Mutational analysis of a minibinder against a Weissella cibaria protein

The target was an effector binding domain-containing protein from Weissella cibaria.

Target sequence: MAYTIKNMEVFTVLGIGTQLIAEQNENFYAEIARQKGAHVSNSQNALARLTKNANSDETYYVNEAVNGEMWYYVGVASDDAAASDVREIVFPAGKYLVISDQADSRAALSGQLEGQAFGQVLPNLDDFAYVGGPNAVVIKNNQSNQITGEIIIPVVAK

Starting minibinder sequence: GLSLYDQFKKVALKVYRENKEEKKKRSDEARLAVKQLEKLKANADKPMTKESFEAFTADYQLIAILMGMASKEDRKKLRKLMKQIKKEN

A model of the two together, with the target as the first chain:
């Protein structure tokens, strides 16, 4: 399980969000994946508008809890002010767990990265812990039959 | 003695007790993890089964937060118990 710990400067993602609501049962990840996929599909026009002024051509798929609710955002890194239908998600400066991978779809890549990070790497990490904050799958420019990306998760030293 | 599931429950409830009252520097993700632990606490008098363990641990992100909230000692216990449960299933 290859991972790195990177120091990152603060940056902001402008994202379009939806609340995730799923029962905690054996179908949890399948239901979450369905809701995430629907939100990505529903967000394409708004995302295209955000992309025009993005700092890069990367797309950020963000998990963030807001007021005790699970939220999922699709967005871009940007220094612009957010419109009323867009959330500014601040990724704090500090240490991040980073895992890179590739897959043949966004959904597959997101599932692989999240499963590796939260299901395998973080539970076995002694020196660092995830104690909260927004985390994201970041997808860089697609190739014809492969999508490359990484998951970034803020961590603190233990 | 206690089943592996009930040993897990015991440590998870200890993490809840030690973190229930913390007010400062708690992320919204940590608040969600505490809510998950409150559900476990509400059913503390019931044996933890394979099914209830799987439901409780279904959200890997919340389990990662629970592990981060735990002391180093309890994190190691939780890790060991989850490995043992996986191996026996």
């Amino acid at each position: 399980m290859a991972y790195t710990i990177k120091n990152m400067e603060v940056f902001t993602v402008l994202g379009i969000g939806t609340q995730l609501i799923a029962e905690q049962n054996e179908n949890f990840y399948a239901e979450i994946a369905r809701q995430k996929g629907a939100h990505v599909s529903n967000s394409q026009n708004a995302l295209a508008r955000l992309t025009k002024n993005a700092n890069s051509d990367e797309t950020y798929y963000v998990n963030e809890a807001v007021n005790g609710e699970m939220w999922y955002y699709v967005g871009v890194a940007s220094d612009d002010a957010a419109a009323s239908d867009v959330r500014e998600i601040v990724f704090p400066a500090g240490k991040y767990l980073v895992i890179s991978d590739q897959a043949d779809s966004r959904a597959a890549l997101s599932g692989q990265l999240e499963g590796q990070a939260f299901g395998q790497v973080l539970p076995n990490l002694d020196d660092f812990a995830y104690v909260g904050g927004p985390n994201a799958v970041v997808i860089k420019n697609n190739q014809s039959n492969q999508i490359t990306g990484e998951i970034i998760i803020p961590v603190v030293a233990k | 003695g206690l089943s592996l599931y009930d040993q897990f429950k015991k440590v998870a409830l200890k993490v809840y007790r030690e973190n229930k009252e913390e007010k400062k520097k708690r992320s919204d993700e940590a608040r969600l993890a505490v809510k998950q632990l409150e559900k476990l606490k509400a059913n503390a008098d019931k044996p933890m089964t394979k099914e209830s363990f799987e439901a409780f641990t279904a959200d890997y992100q919340l389990i990662a937060i629970l592990m981060g909230m735990a002391s180093k000692e309890d994190r190691k216990k939780l890790r060991k118990l989850m490995k043992q449960i996986k191996k026996e299933n």

Nothing was measured in the laboratory, and every structure and outcome described here is a computer prediction.

Round 1 introduced E54L, A55V and A58L into helix 3 of the starting design, the initial template. Glu54 had no stable target contact, Ala55 grazed the target's Gln24 and Asn25, and Ala58 rested on its Phe28. The mutations were predicted to diminish binding. Leu54 remained unengaged, Val55 met target Asn25, and Leu58 exchanged Phe28 for Glu26 and a backbone hydrogen bond to Tyr29. Binder Gln61 lost its hydrogen bond to target Asn135, so the added bulk may have disturbed the neighbouring helix.

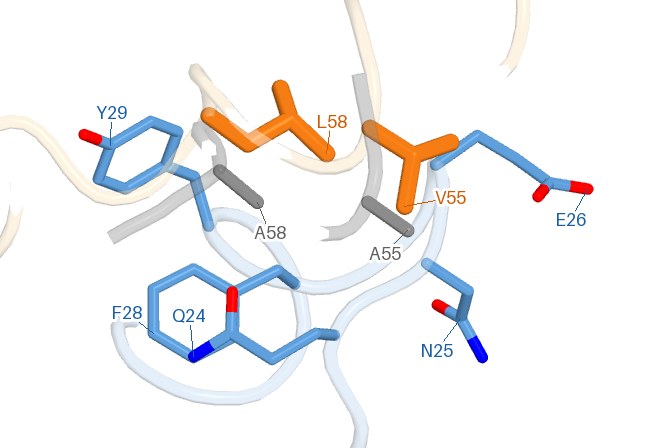
A58L and A55V near target Gln24, Asn25, Glu26, Phe28 and Tyr29, with old side chains gray, new ones orange and target residues blue. Here and below, any dashes link polar atoms that lie close in one sampled model; the text goes by what most predictions agree on, which may be fewer bonds.

Round 2 tested E29D and L32I in helix 2. Glu29 hydrogen-bonded to the backbone of target Ala65 and Gly133, while Leu32 lay against target Ala65, Gly68 and Glu69. By the model, this variant was less likely to bind. Ile32 added a contact with target Met70, but Asp29 kept only the bond to Gly133. Aspartate, one carbon shorter, may have been unable to bridge both sites.

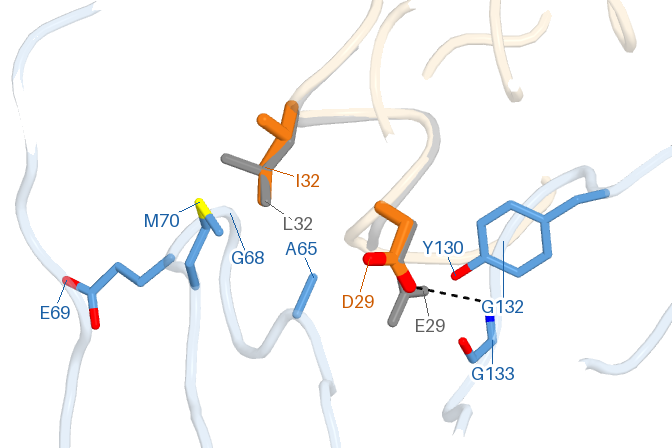
E29D and L32I beside target Ala65, Gly68, Glu69, Met70, Gly132 and Gly133.

Round 3 paired L32H with D59I, replacing that same leucine and a loop aspartate that touched target Phe28. Predicted binding fell sharply, and the model could not place the binder with confidence. A polar ring may have fitted poorly where leucine had been, or the branched isoleucine may have strained the loop.

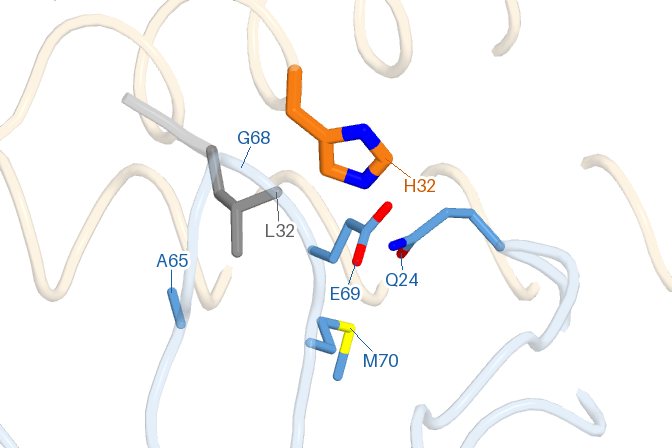
L32H laid onto the template's pose, near target Ala65, Gly68, Glu69 and Met70.

In round 4, E21D and A42K altered a loop residue and a helix 2 residue, neither in regular contact with the target. The variant was about as likely to bind as before, by the model, and the template was retained. Neither new side chain engaged the target, which probably explained the tolerance.

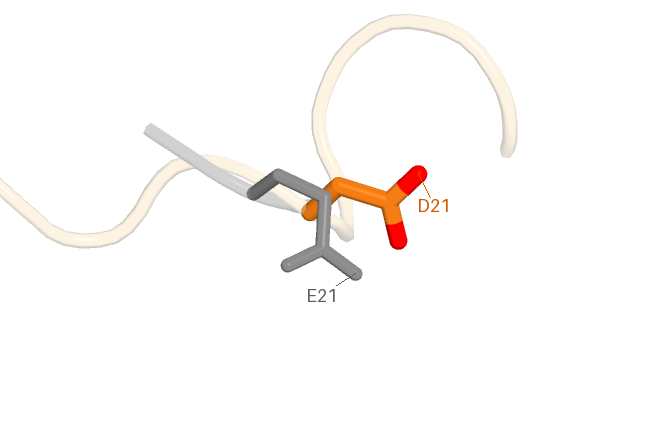
E21D, with no target residue near enough to be drawn.

Round 5 combined A58S, D59N and Q61E. Ala58 and Asp59 both touched target Phe28, while Gln61, in helix 4, lay against target Phe118 and Tyr130 and hydrogen-bonded to Asn135. The combination was predicted to diminish binding. No reliable binding arrangement emerged, leaving no contacts to explain the loss.

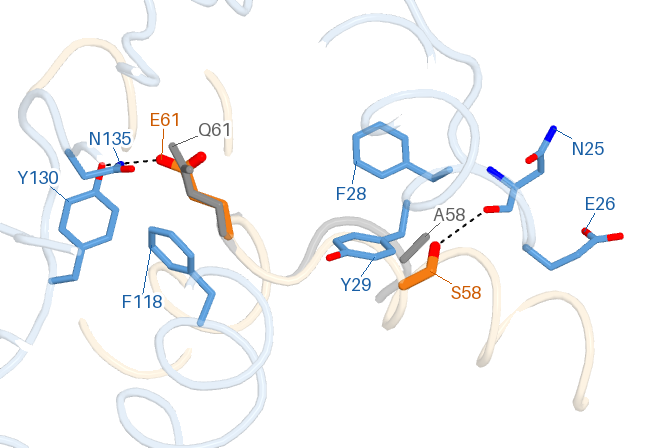
Q61E and A58S with target Phe28, Tyr29, Phe118, Tyr130 and Asn135.

Round 6 made D28E, L32F and A55P. Asp28 sat against target Ala65 and Val66 and hydrogen-bonded to the Asn67 backbone, with Leu32 alongside it and Ala55 at the edge of Gln24 and Asn25. The model judged this variant far less likely to bind, and its placement was uncertain. The larger side chains could have crowded the target's strand and loop, and proline, lacking an amide hydrogen, could have disrupted helix 3.

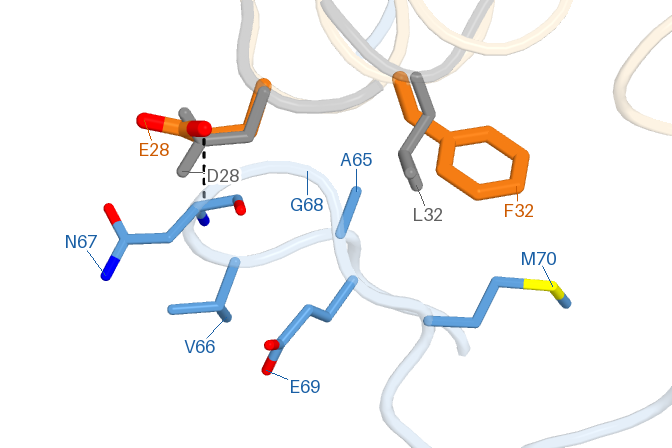
D28E and L32F along target residues Ala65 to Met70.

Round 7 brought together L32K and Q61E, changing the leucine beside target Gly68 and the glutamine bonded to target Asn135. A large drop in binding was predicted, with no dependable model of the complex. Both mutations put charge into previously neutral contacts, and the cost of removing water from either charge was a possible cause.

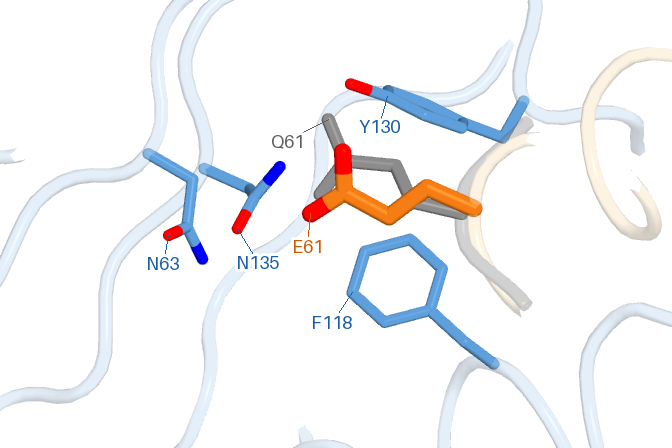
Q61E among target Asn63, Phe118, Tyr130 and Asn135.

Round 8 tested D59N and Y60G at the entry to helix 4. Asp59 touched target Phe28, and Tyr60 lay against target Tyr29, Phe118 and Gly119, its backbone hydrogen-bonded to Tyr29. The pair was predicted to boost binding and became the template. Asn59 stayed on Phe28, Gly60 only brushed Phe118, and binder Gln61 switched its hydrogen bond from target Asn135 to Tyr130. The lost tyrosine contacts did not explain a gain, but a neutral amide may have suited the aromatic Phe28 better, or glycine may have let the helix settle.

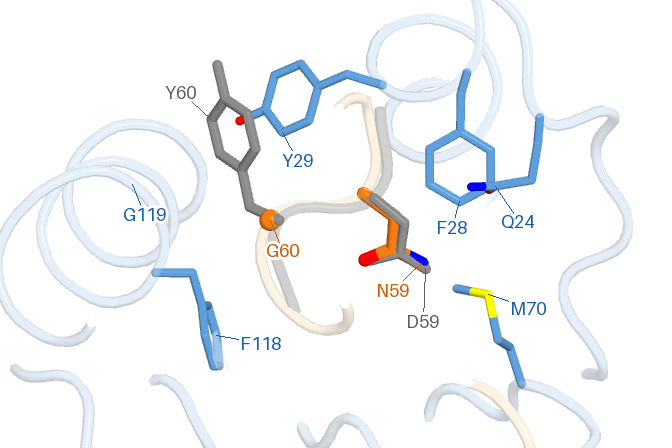
D59N and Y60G near target Gln24, Phe28, Tyr29, Phe118 and Gly119.

Round 9 applied L32Q, A58P and R75H to this template. Leu32 now touched target Gly68 and Met70, Ala58 rested on target Phe28, and Arg75, in helix 5, lay near the like-charged target Lys158. The variant was much less likely to bind, by the model, which found no convincing placement. Any relief of charge repulsion was perhaps outweighed by a polar residue at position 32 or a proline in helix 3.

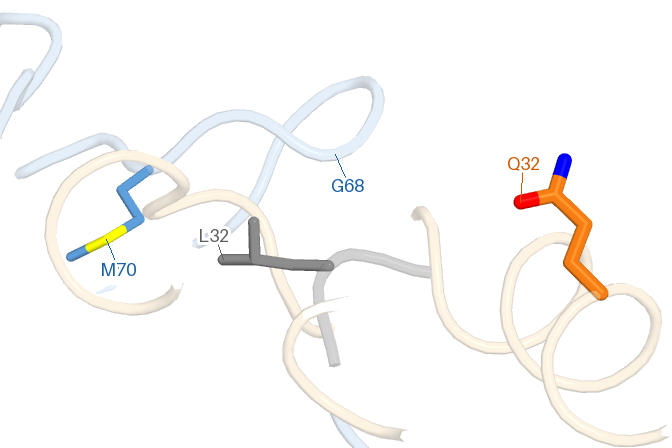
L32Q laid onto the template's pose, beside target Gly68 and Met70.

In round 10, R31L and F56T replaced two peripheral residues, Arg31 grazing target Asn67 and Gly68, and Phe56 grazing target Gln24. The mutations were predicted to diminish binding greatly. Leu31 settled on target Gly68 and Thr56 stayed marginal, but the binder shifted and its own Gly68 lost a backbone hydrogen bond to target Lys158. One of the old side chains may have supported the binder's fold or orientation.

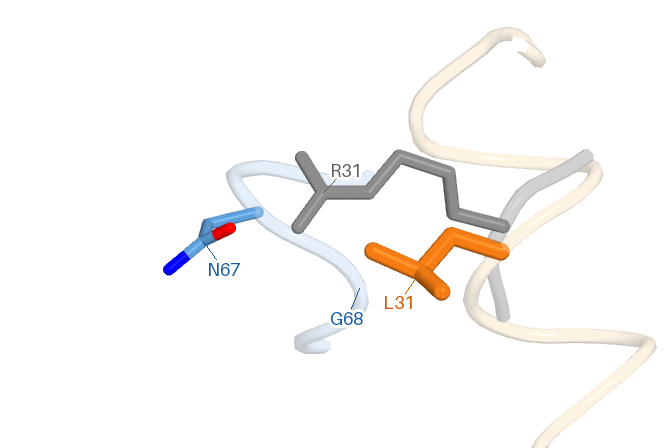
R31L next to target Asn67 and Gly68.

Round 11 made D28M and E29D, changing the two acids that hydrogen-bonded to the target backbone at Asn67, Ala65 and Gly133. Binding became far less likely, by the model, and no trustworthy complex was obtained. Methionine could not readily replace a carboxylate's hydrogen bonds, and Asp29 had shown reduced reach in round 2, so both anchors were plausibly weakened.

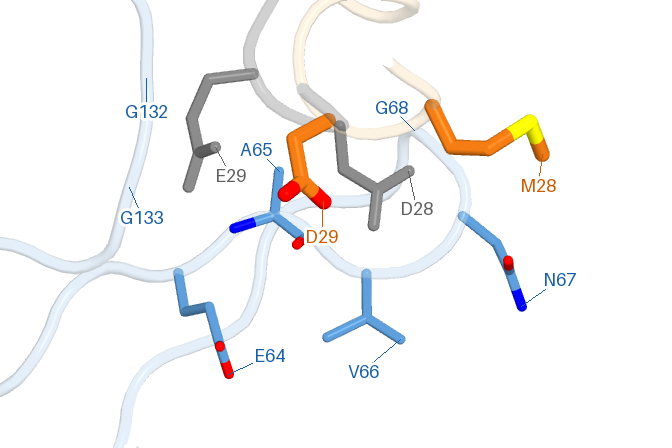
E29D and D28M laid onto the template's pose, near target Ala65, Val66, Asn67, Gly132 and Gly133.

Round 12 combined A58S with M67F and G68A in helix 4. Ala58 touched target Phe28, Met67 lay on target Pro123, and the binder's Gly68 backbone bonded to target Lys158. The model rated this design more likely to bind, and it became the template. Phe67 and Ala68 preserved their predecessors' contacts, while Ser58 touched the target only lightly. New hydrogen bonds joined the binder's Ala55 backbone and Asn59 to target Gln24, and Gln61 regained Asn135. Aromatic rings stack well on proline and alanine stabilises helices relative to glycine, so either could have contributed, though neither was tested alone.

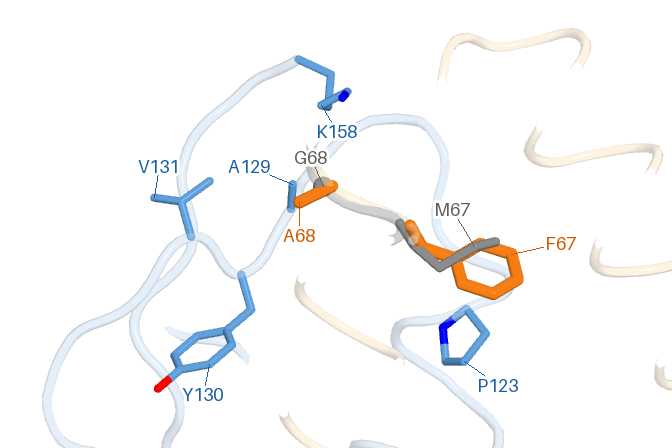
G68A and M67F with target Pro123, Tyr130, Val131 and Lys158.

Round 13 tested R26E, A55Q and Q61E. The binder's loop residue Arg26 had no lasting contact, Ala55 engaged target Gln24 and Asn25, and Gln61 bonded to target Tyr130 and Asn135. The set was predicted to diminish binding severely, and the binder's position was unresolved. Crowding at position 55 or the added negative charge might have been responsible.

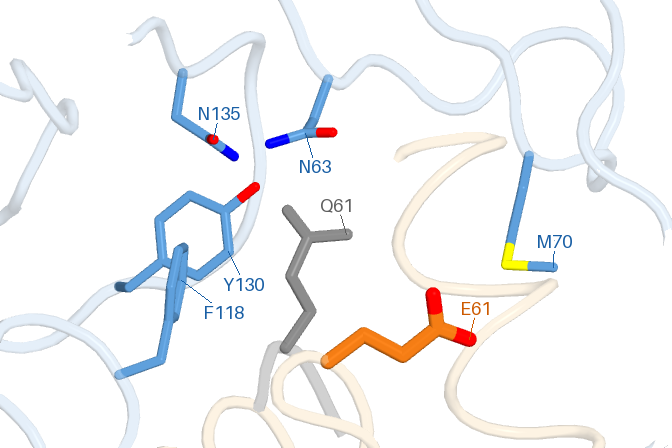
Q61E laid onto the template's pose, among target Asn63, Phe118, Tyr130 and Asn135.

Round 14 introduced L32N, E51H and I65V. Leu32 covered target Ala65, Gly68, Glu69 and Met70, Glu51 in helix 3 skimmed target Glu26, and Ile65 in helix 4 rested on target Tyr130 and Val131. Predicted binding dropped steeply, again without a credible complex. Asparagine and valine both offered less nonpolar surface, which may have loosened two separate patches.

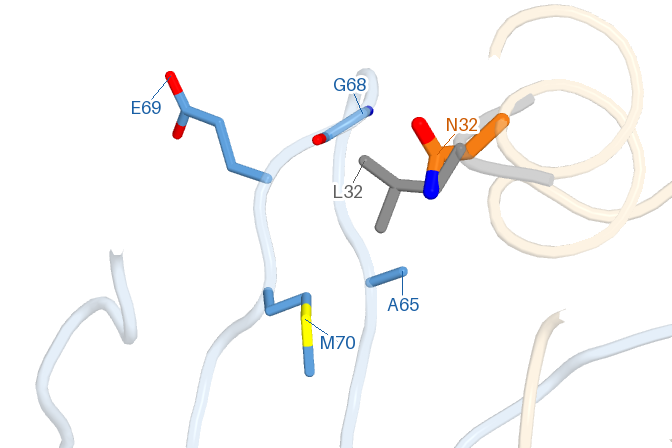
L32N beside target Ala65, Gly68, Glu69 and Met70.

Round 15 paired A42K with Q61E. Ala42 made no stable contact, whereas Gln61 lay against target Phe118 and Tyr130, bonding to Tyr130 and Asn135. These mutations were predicted to boost binding and were carried into the template. Lys42 stayed off the interface, and Glu61 kept both aromatic contacts and the Asn135 bond, though not the Tyr130 bond. A carboxylate may have accepted that remaining bond more strongly, and the near-neutral result with A42K in round 4 pointed tentatively to Glu61. Its earlier poor showings may therefore have reflected the accompanying mutations or different templates.

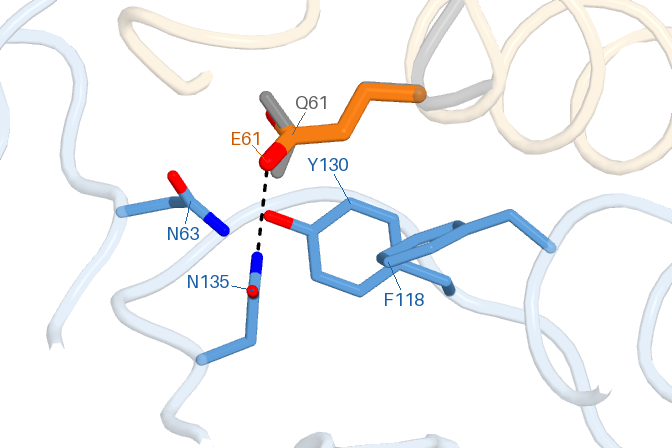
Q61E with target Asn63, Phe118, Tyr130 and Asn135.

Round 16 made L32I and A55Q, where Leu32 touched target Gly68, and Ala55 touched target Asn25 with its backbone bonded to Gln24. By the model, the variant was far less likely to bind. Ile32 added target Glu69 and Gln55 pressed against Gln24, but binder Asn59 lost its bond to Gln24 and binder Ala64 left target Phe118 and Tyr130. The longer glutamine may have wedged the surfaces apart, consistent with round 13.

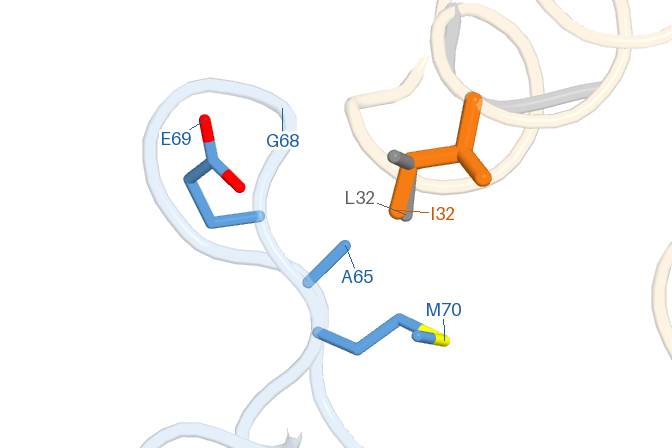
L32I near target Ala65, Gly68, Glu69 and Met70.

Round 17 combined R26E, L32I and M69F. Of the three binder residues, only Leu32 consistently touched the target, at Gly68. The mutations were predicted to diminish binding. Glu26 and Phe69 stayed unengaged, while Ile32 also reached target Glu69 and Met70, and binder Ala64 again lost target Tyr130. Isoleucine's branching near the backbone may have favoured helix 2 contacts at the expense of helix 4.

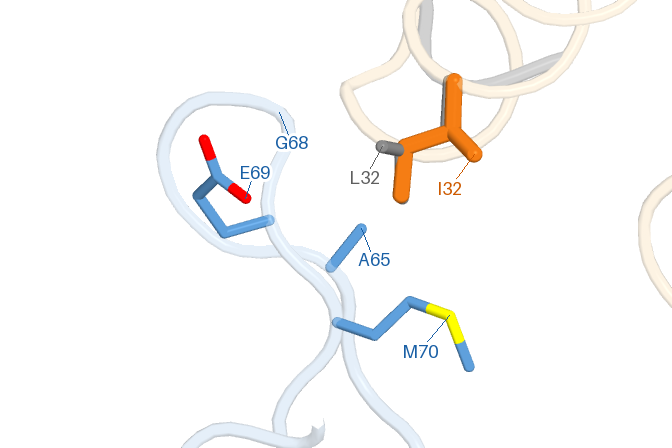
L32I against target Ala65, Gly68, Glu69 and Met70.

The best design was that of round 15, carrying A42K, A58S, D59N, Y60G, Q61E, M67F and G68A. It was far more likely to bind than the starting design, by the model, and its interface was predicted with confidence.

Final sequence: GLSLYDQFKKVALKVYRENKEEKKKRSDEARLAVKQLEKLKKNADKPMTKESFEAFTSNGELIAILFAMASKEDRKKLRKLMKQIKKEN

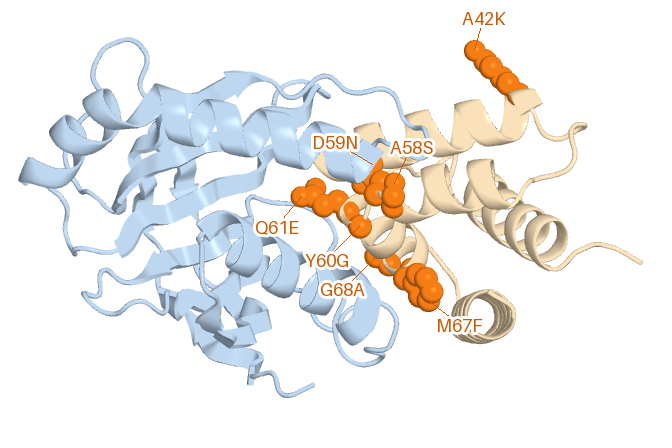
The final complex, with the target pale blue, the binder pale orange and side chains that differ from the start as orange spheres.

For this target, the predictions favoured binder Asp28 and Glu29, acids of the appropriate lengths to bond to the target backbone at Asn67, Ala65 and Gly133, with leucine at position 32 against target Gly68. In helix 4 they favoured Glu61 bonded to target Asn135, a small Ala64 and a nonpolar Ile65 against the patch formed by Phe118, Leu122, Tyr130 and Val131, and Phe67 on target Pro123. Small residues at binder positions 55, 58 and 60 accompanied a neutral Asn59 bonded to target Gln24, while binder Arg75 and Arg79 formed salt bridges with target Asp126.

The predictions argued against replacing Leu32, shortening Glu29, enlarging Ala55, placing proline in helix 3, or exchanging Arg31 and Phe56 together. Because mutations were always tested in groups, these preferences remained inferences, and extra contacts at one position were often not enough to improve predicted binding.